Refining a helical minibinder against a bacterial acetyltransferase

The starting design was a 66-residue minibinder of three helices, set against a largely hydrophobic, helical patch on an acetyltransferase of the isoleucine patch superfamily from Pseudomonadota. All structures and binding effects described here were computed, and none was measured.

Target: MSKGQPDLSRFNNDGFERGAAKWREGLWTVVQAIFFASWLPGSAMRRSVLRLFGAYIGEGVVIKPRTRVKFPWRLRVGDNSWIGEDVWIDNLAPVIIGSNVCISQGVYLCTGSHNWSCATFDLITSAISIGDGAWVAAQSTVGPGVSIGEGAVLGLGSTATKDLEPWTINCGLPAVRLKMRSMF

Starting design: SSEEMKEGLRKLRAVMEAMAEMSDDEEGKKELYEAGDEFMEAFENGDPDWEEKFIEVIKAMMRLLQ

In silico complex, binder last:
Amino acid sequence: MSKGQPDLSRFNNDGFERGAAKWREGLWTVVQAIFFASWLPGSAMRRSVLRLFGAYIGEGVVIKPRTRVKFPWRLRVGDNSWIGEDVWIDNLAPVIIGSNVCISQGVYLCTGSHNWSCATFDLITSAISIGDGAWVAAQSTVGPGVSIGEGAVLGLGSTATKDLEPWTINCGLPAVRLKMRSMF
Amino acid sequence: SSEEMKEGLRKLRAVMEAMAEMSDDEEGKKELYEAGDEFMEAFENGDPDWEEKFIEVIKAMMRLLQ
Repeated sequence: MSKGQPDLSRFNNDGFERGAAKWREGLWTVVQAIFFASWLPGSAMRRSVLRLFGAYIGEGVVIKPRTRVKFPWRLRVGDNSWIGEDVWIDNLAPVIIGSNVCISQGVYLCTGSHNWSCATFDLITSAISIGDGAWVAAQSTVGPGVSIGEGAVLGLGSTATKDLEPWTINCGLPAVRLKMRSMF
Repeated sequence: SSEEMKEGLRKLRAVMEAMAEMSDDEEGKKELYEAGDEFMEAFENGDPDWEEKFIEVIKAMMRLLQ
């Protein structure tokens, strides 16, 4: 049997569970496009809308304009955390963000990929977790299945493809540990 | 910007009208339009409760779609 070359016509996403009724997802898509992912102000509105669509959003969370969330019902954000402008939470699988986390502007949290060894290009999704006190700096990317440890830093413009240990500073593409994080 | 705010409100009204046109639930349509009017007035006037009124619009839309 031929193993075959990549053939995207054979891609089948029927087994992917979206986690909400079609009408709810449809309404979220519209609300996100018009009000949530816009530059309009309203952090309180953004918190409340996300909760209405099934997210857990803690107290004191700041959500800046032009943020995007794929599935609110798969998002958790702990107390006092900050979601910067232009952040894209592509949570086809759960994204769990702890308390006192800073997600700086332009960050991409990507839970999805494809099996590069499969001619059918099968979808793979894996959850992201970001520990309390972590800082994911501007324009960085967090890949599928990555755990960012408590207090860890992912440096400006970096890409995390593997777990980051607690209280470390990590930079690069792919990110590697540079040193321990010193507070105070 | 002010122009983006006006565009967002215009789009919201268009969505509300489309949903109302597709529904036979006269009470639900009335609730949606009332919530929409309250939100738009509060938003345009800068009333501190405009965000709460926006949520009521979304809830009314949800009720109409269920």

The binder's third helix made most of the contacts, running from target G42, A44 and M45 past V49, L52 and F53 to W23 and L27. Its first helix met target V30, I34, F35 and the W39 loop, while its second reached F35. Each round altered the working design, meaning the best one so far. Substitutions always refer to the binder.

Round 1 tested M62->I, at a third-helix methionine that lay against target W23, L27, L52 and F53. The substitution was predicted to be unfavorable for binding and was dropped. Isoleucine retained only W23, perhaps because its shorter, branched side chain reached less far in this setting.

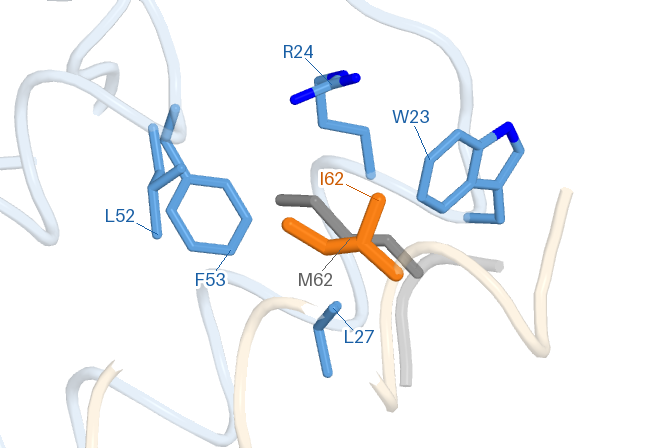
M62->I near target W23, L27, L52 and F53, with the old side chain gray, the new one orange and target residues blue. These views use one predicted model apiece and draw its polar contacts as dashes; the text goes by what most predictions agree on, which may be fewer bonds.

Round 2 combined K11->Y + M62->L. The first-helix lysine had rested on target I34, and the methionine on W23, L27, L52 and F53. The pair made the modelled binding far worse and was discarded. No reliable bound arrangement emerged, leaving no contacts from which to apportion the loss.

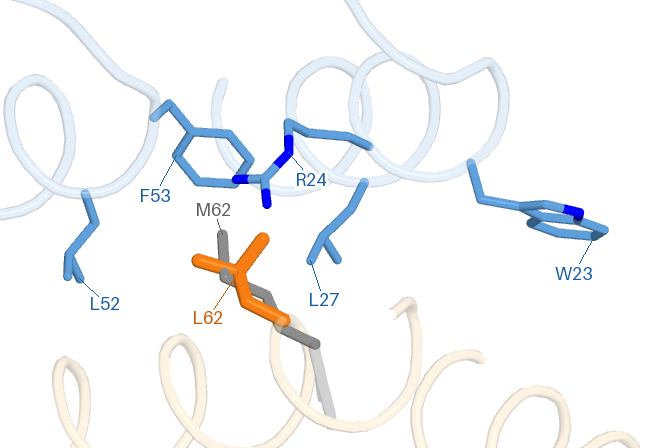
M62->L beside target W23, L27, L52 and F53.

Round 3 tried E51->M. This third-helix glutamate touched target A44 and M45 and hydrogen-bonded to their backbone. The variant was expected to bind much more weakly and was rejected. The binder could no longer be placed with confidence, plausibly because methionine cannot replace a carboxylate as a partner for backbone amides at the start of a helix.

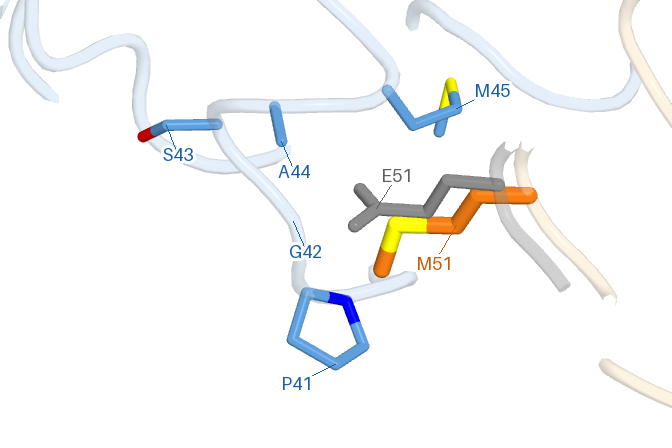
E51->M beside target G42, S43, A44 and M45.

Round 4 paired S2->E + L65->I. The serine had no persistent target contact, while the leucine, late in the third helix, met target W23 and L27. The predicted interface was less stable, and neither substitution was kept. E2 stayed clear of the target, I65 preserved the leucine's partners, and binder I55 gained target L52, so the contacts did not explain the decline.

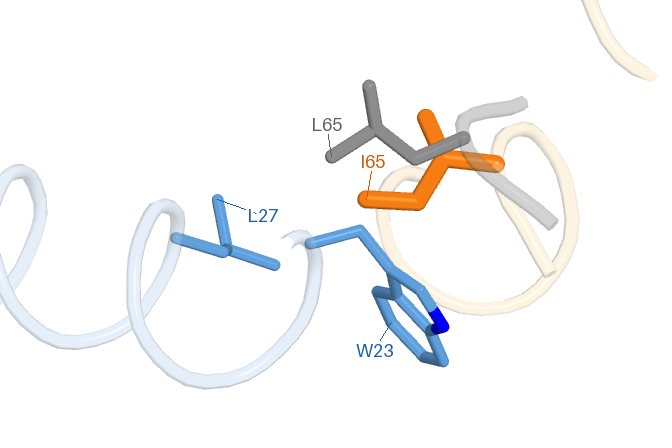
L65->I next to target W23 and L27.

Round 5 introduced E4->W + M62->L. The first-helix glutamate had touched and hydrogen-bonded to target W39, and M62 still met W23, L27, L52 and F53. The combination was computed to be unfavorable and was set aside. W4 only grazed target A33, I34, S38 and W39, and L62 held just L27 and F53. Binder E51 also lost its contact and hydrogen bond with target A44, so the cost may have been spread across the interface.

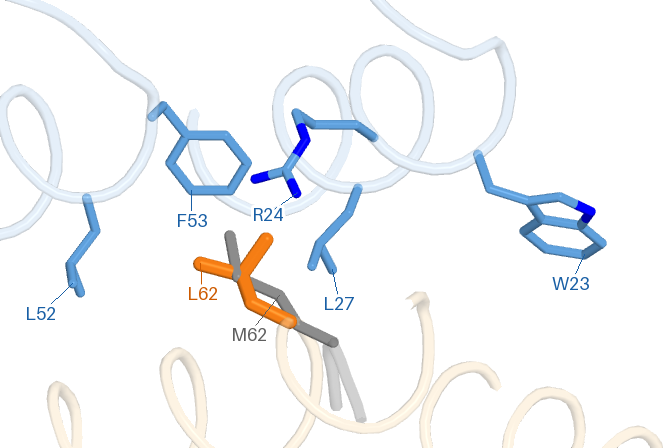
M62->L among target W23, L27, L52 and F53.

Round 6 examined F54->A, where a phenylalanine in the third helix pressed against target V31, F35, M45 and V49. The substitution improved predicted binding and entered the working design. Alanine kept F35 and M45. Elsewhere, binder M5 gained target W39, binder L12 gained target I34, and E4 now hydrogen-bonded to W39 through backbone. Binder K11 and M62 slipped from target I34 and W23, respectively. The large ring may have crowded the interface, with its removal letting the helices settle differently.

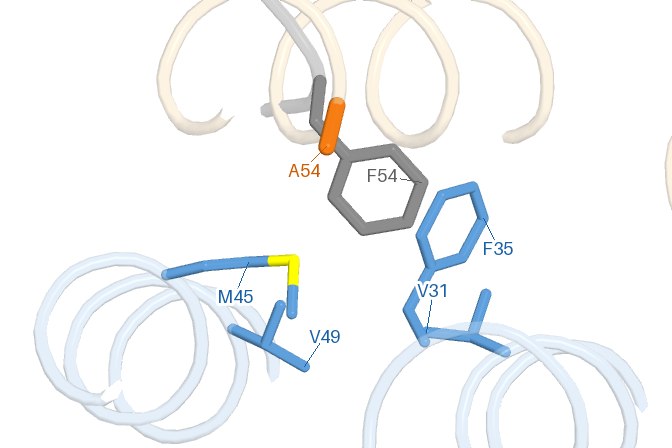
F54->A facing target V31, F35, M45 and V49.

Round 7 joined E51->D + I55->K. The glutamate touched target G42 and hydrogen-bonded to the backbone of A44 and M45, while the isoleucine, a turn away, lay on S48 and V49. Far weaker binding was expected, and the pair was abandoned. No dependable docking remained. A shortened hydrogen-bonding side chain and a charge beside a hydrophobic surface were both possible causes.

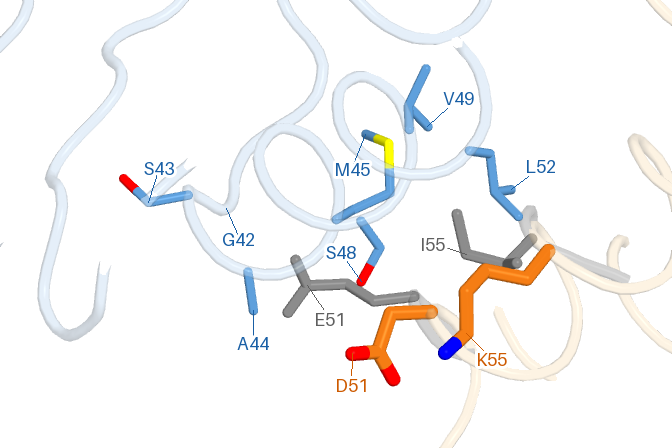
E51->D + I55->K near target A44, M45, S48 and V49.

Round 8 tested V15->A + E51->D. The first-helix valine met target V30 and I34, and E51 had the same partners as before. The modelled interface was less stable, so the working design stood. A15 barely reached its neighbors, and D51 touched only M45, without hydrogen bonds. Both side chains were probably too short. Since the complex persisted with D51 here, K55 may have contributed to the previous round's larger loss.

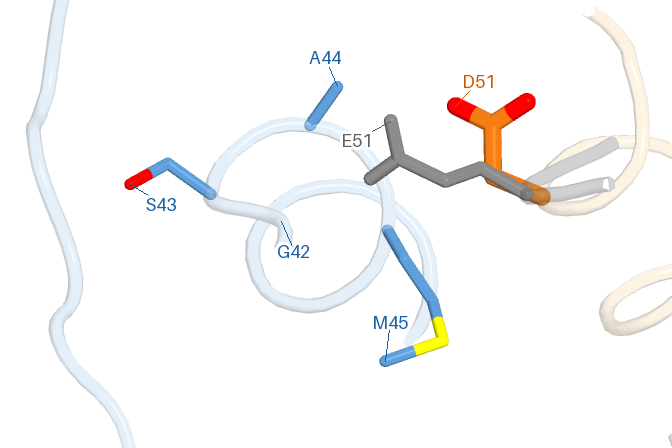
E51->D beside target G42, A44 and M45.

Round 9 tried I58->A + L65->K. In the third helix, I58 sat among target V31, F35, L52 and F53, and L65 against W23 and L27. The pair was predicted to be strongly unfavorable and was not retained. The binder had no convincing placement. Alanine may have left a cavity, and lysine may have suited its nonpolar neighbors poorly, but the effects could not be separated.

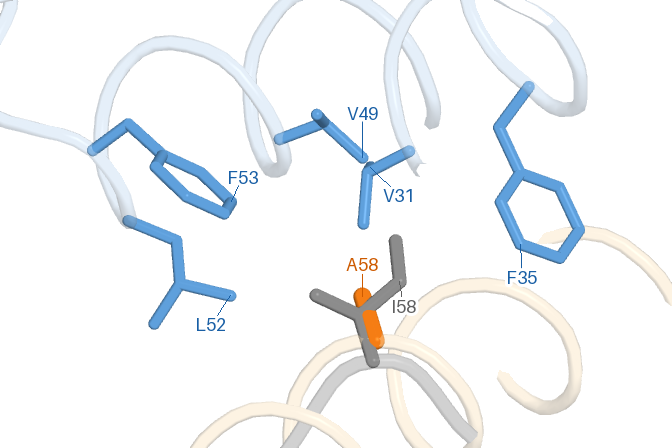
I58->A among target V31, F35, L52 and F53.

Round 10 brought E4->M + F39->Y. E4 lay against target W39 with a backbone hydrogen bond, and binder F39, in the second helix, touched target F35. Together they made the computed binding better, and both were carried forward. M4 rested on W39 without the hydrogen bond and Y39 kept F35, although binder F43 lost its contact with W39. Methionine may suit the tryptophan ring better than glutamate did, but neither substitution was tested alone.

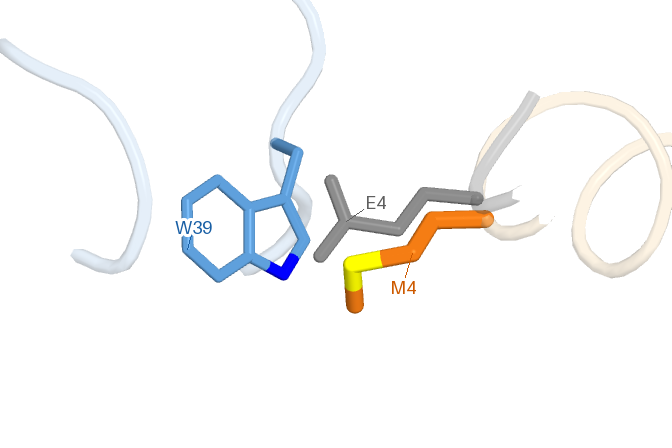
E4->M next to target W39.

Round 11 returned to M62->I, with the methionine now touching target L27, L52 and F53. The variant was expected to bind about as tightly as the working design, which stayed unchanged. Isoleucine held L27 and traded L52 and F53 for W23, apparently an even exchange. The contrast with round 1 suggested that a substitution's cost depends on the surrounding design.

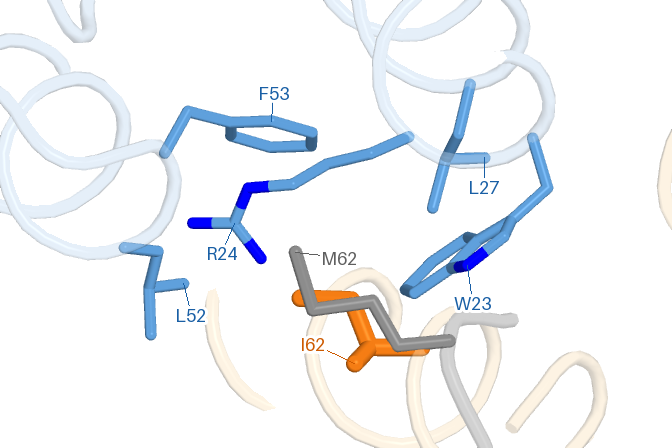
M62->I near target W23, L27, L52 and F53.

Round 12 combined K11->E + Y39->M. The lysine only brushed target I34, while the tyrosine rested on F35. The predicted interface was far less stable, and the pair was rejected. E11 remained marginal, and M39 made no lasting contact. Binder M16 gained target L27, but binder F43 and W50 lost target L40 and P41, respectively, and E51 lost its hydrogen bond to M45. Removing the aromatic ring may have loosened this region, though the charge reversal could also have mattered.

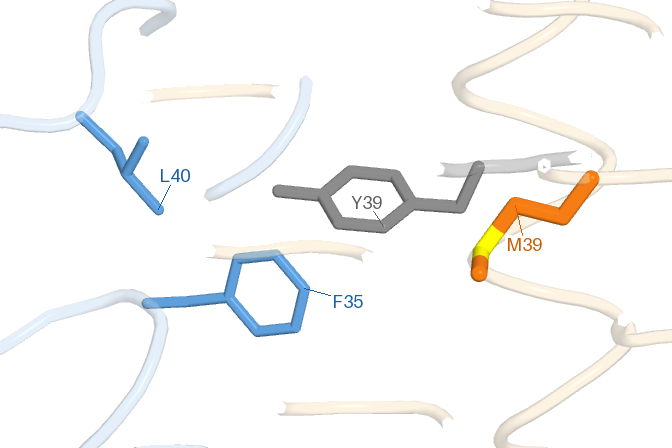
Y39->M near target F35 and L40.

Round 13 paired V15->S + Y39->L, replacing the valine against target V30 and I34 and the tyrosine against F35. The combination was computed to be highly unfavorable and was dropped. S15 scarcely reached V30, L39 had no steady partner, and binder F43 lost target L40. Both substitutions probably removed useful hydrophobic packing.

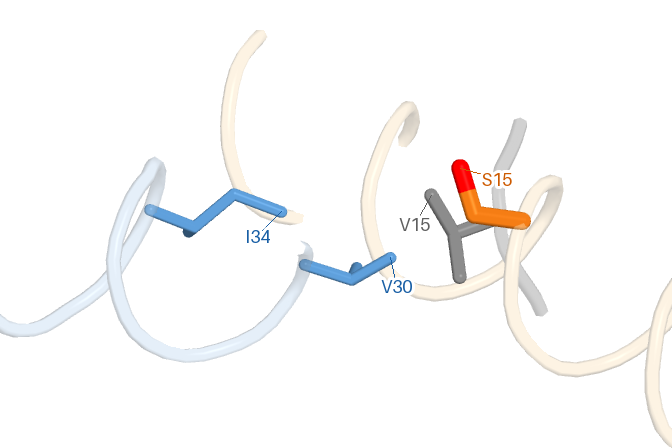
V15->S beside target V30 and I34.

Round 14 introduced G8->H + M62->I. The first-helix glycine hardly touched target I34, and M62 met L27, L52 and F53. The pair made predicted binding far better and was adopted. H8 nestled against target I34, F35 and L40 and hydrogen-bonded to the I34 backbone. I62 contacted W23, L27 and L52, and binder F43 regained target W39. Because M62->I alone had been about neutral in the same working design, histidine probably supplied most of the gain, filling empty space while adding a polar bond.

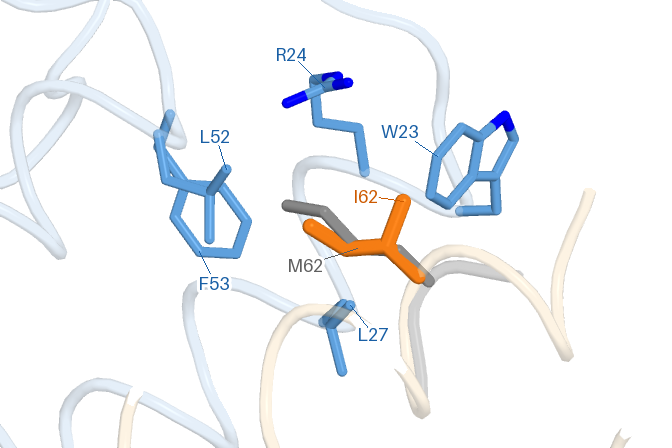
M62->I among target W23, L27, L52 and F53.

Round 15 tested H8->F + Y39->M. The histidine touched target I34, F35 and L40 and bonded to the I34 backbone, while the tyrosine lay on F35. The variant was expected to bind more weakly and was not kept. F8 retained the packing but not the hydrogen bond, and M39 only skimmed F35. Binder L12, F43 and E51 lost target I34, W39 and G42, respectively. Either the missing bond or the missing ring at position 39 could have been responsible.

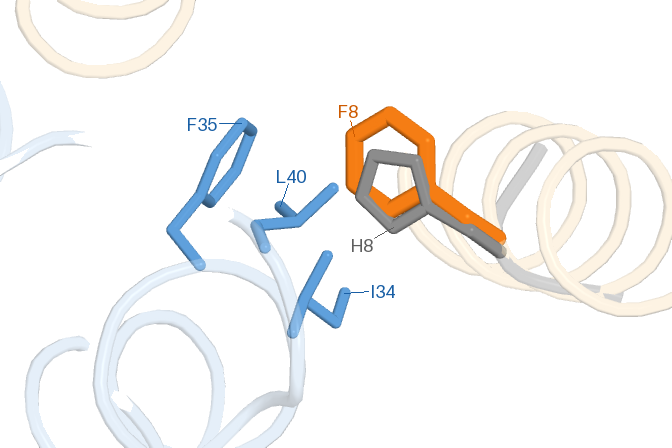
H8->F against target I34, F35 and L40.

The best design overall came from round 14 and carried E4->M + G8->H + F39->Y + F54->A + M62->I. Its interface was modelled with confidence, and its predicted binding was far better than at the start.

Final design: SSEMMKEHLRKLRAVMEAMAEMSDDEEGKKELYEAGDEYMEAFENGDPDWEEKAIEVIKAMIRLLQ

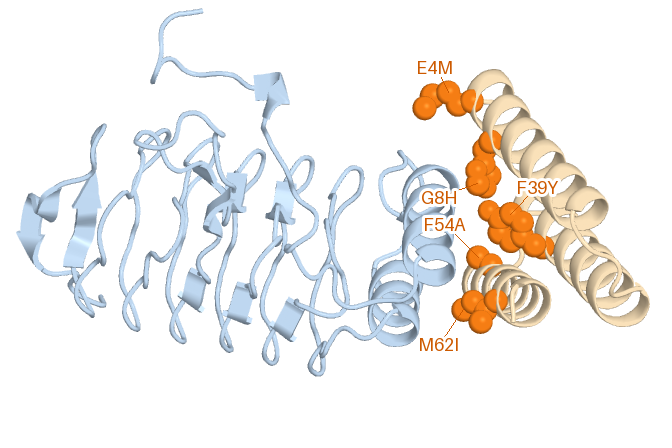
The final complex, with the target pale blue, the binder pale orange and side chains that differ from the start shown as orange spheres.

Against this target, the predictions favored fitted hydrophobic packing secured by hydrogen bonds to the target's backbone. Those bonds came from binder H8, reaching target I34, and binder E51, reaching A44 and M45. Around them, the preferred binder had an aromatic ring at position 39 against target F35, valine at 15 against V30 and I34, and methionine at 4 against W39. Along its third helix, I55, I58, I62 and L65 covered the target surface from V49 to W23, while position 54 did better with alanine than with phenylalanine.

The predictions argued against replacing glutamate at binder position 51 with methionine. With less certainty, since these substitutions came in pairs, they also disfavored aspartate at 51, phenylalanine at 8, smaller side chains at 15 or 58, loss of the ring at 39, and lysine at 55 or 65.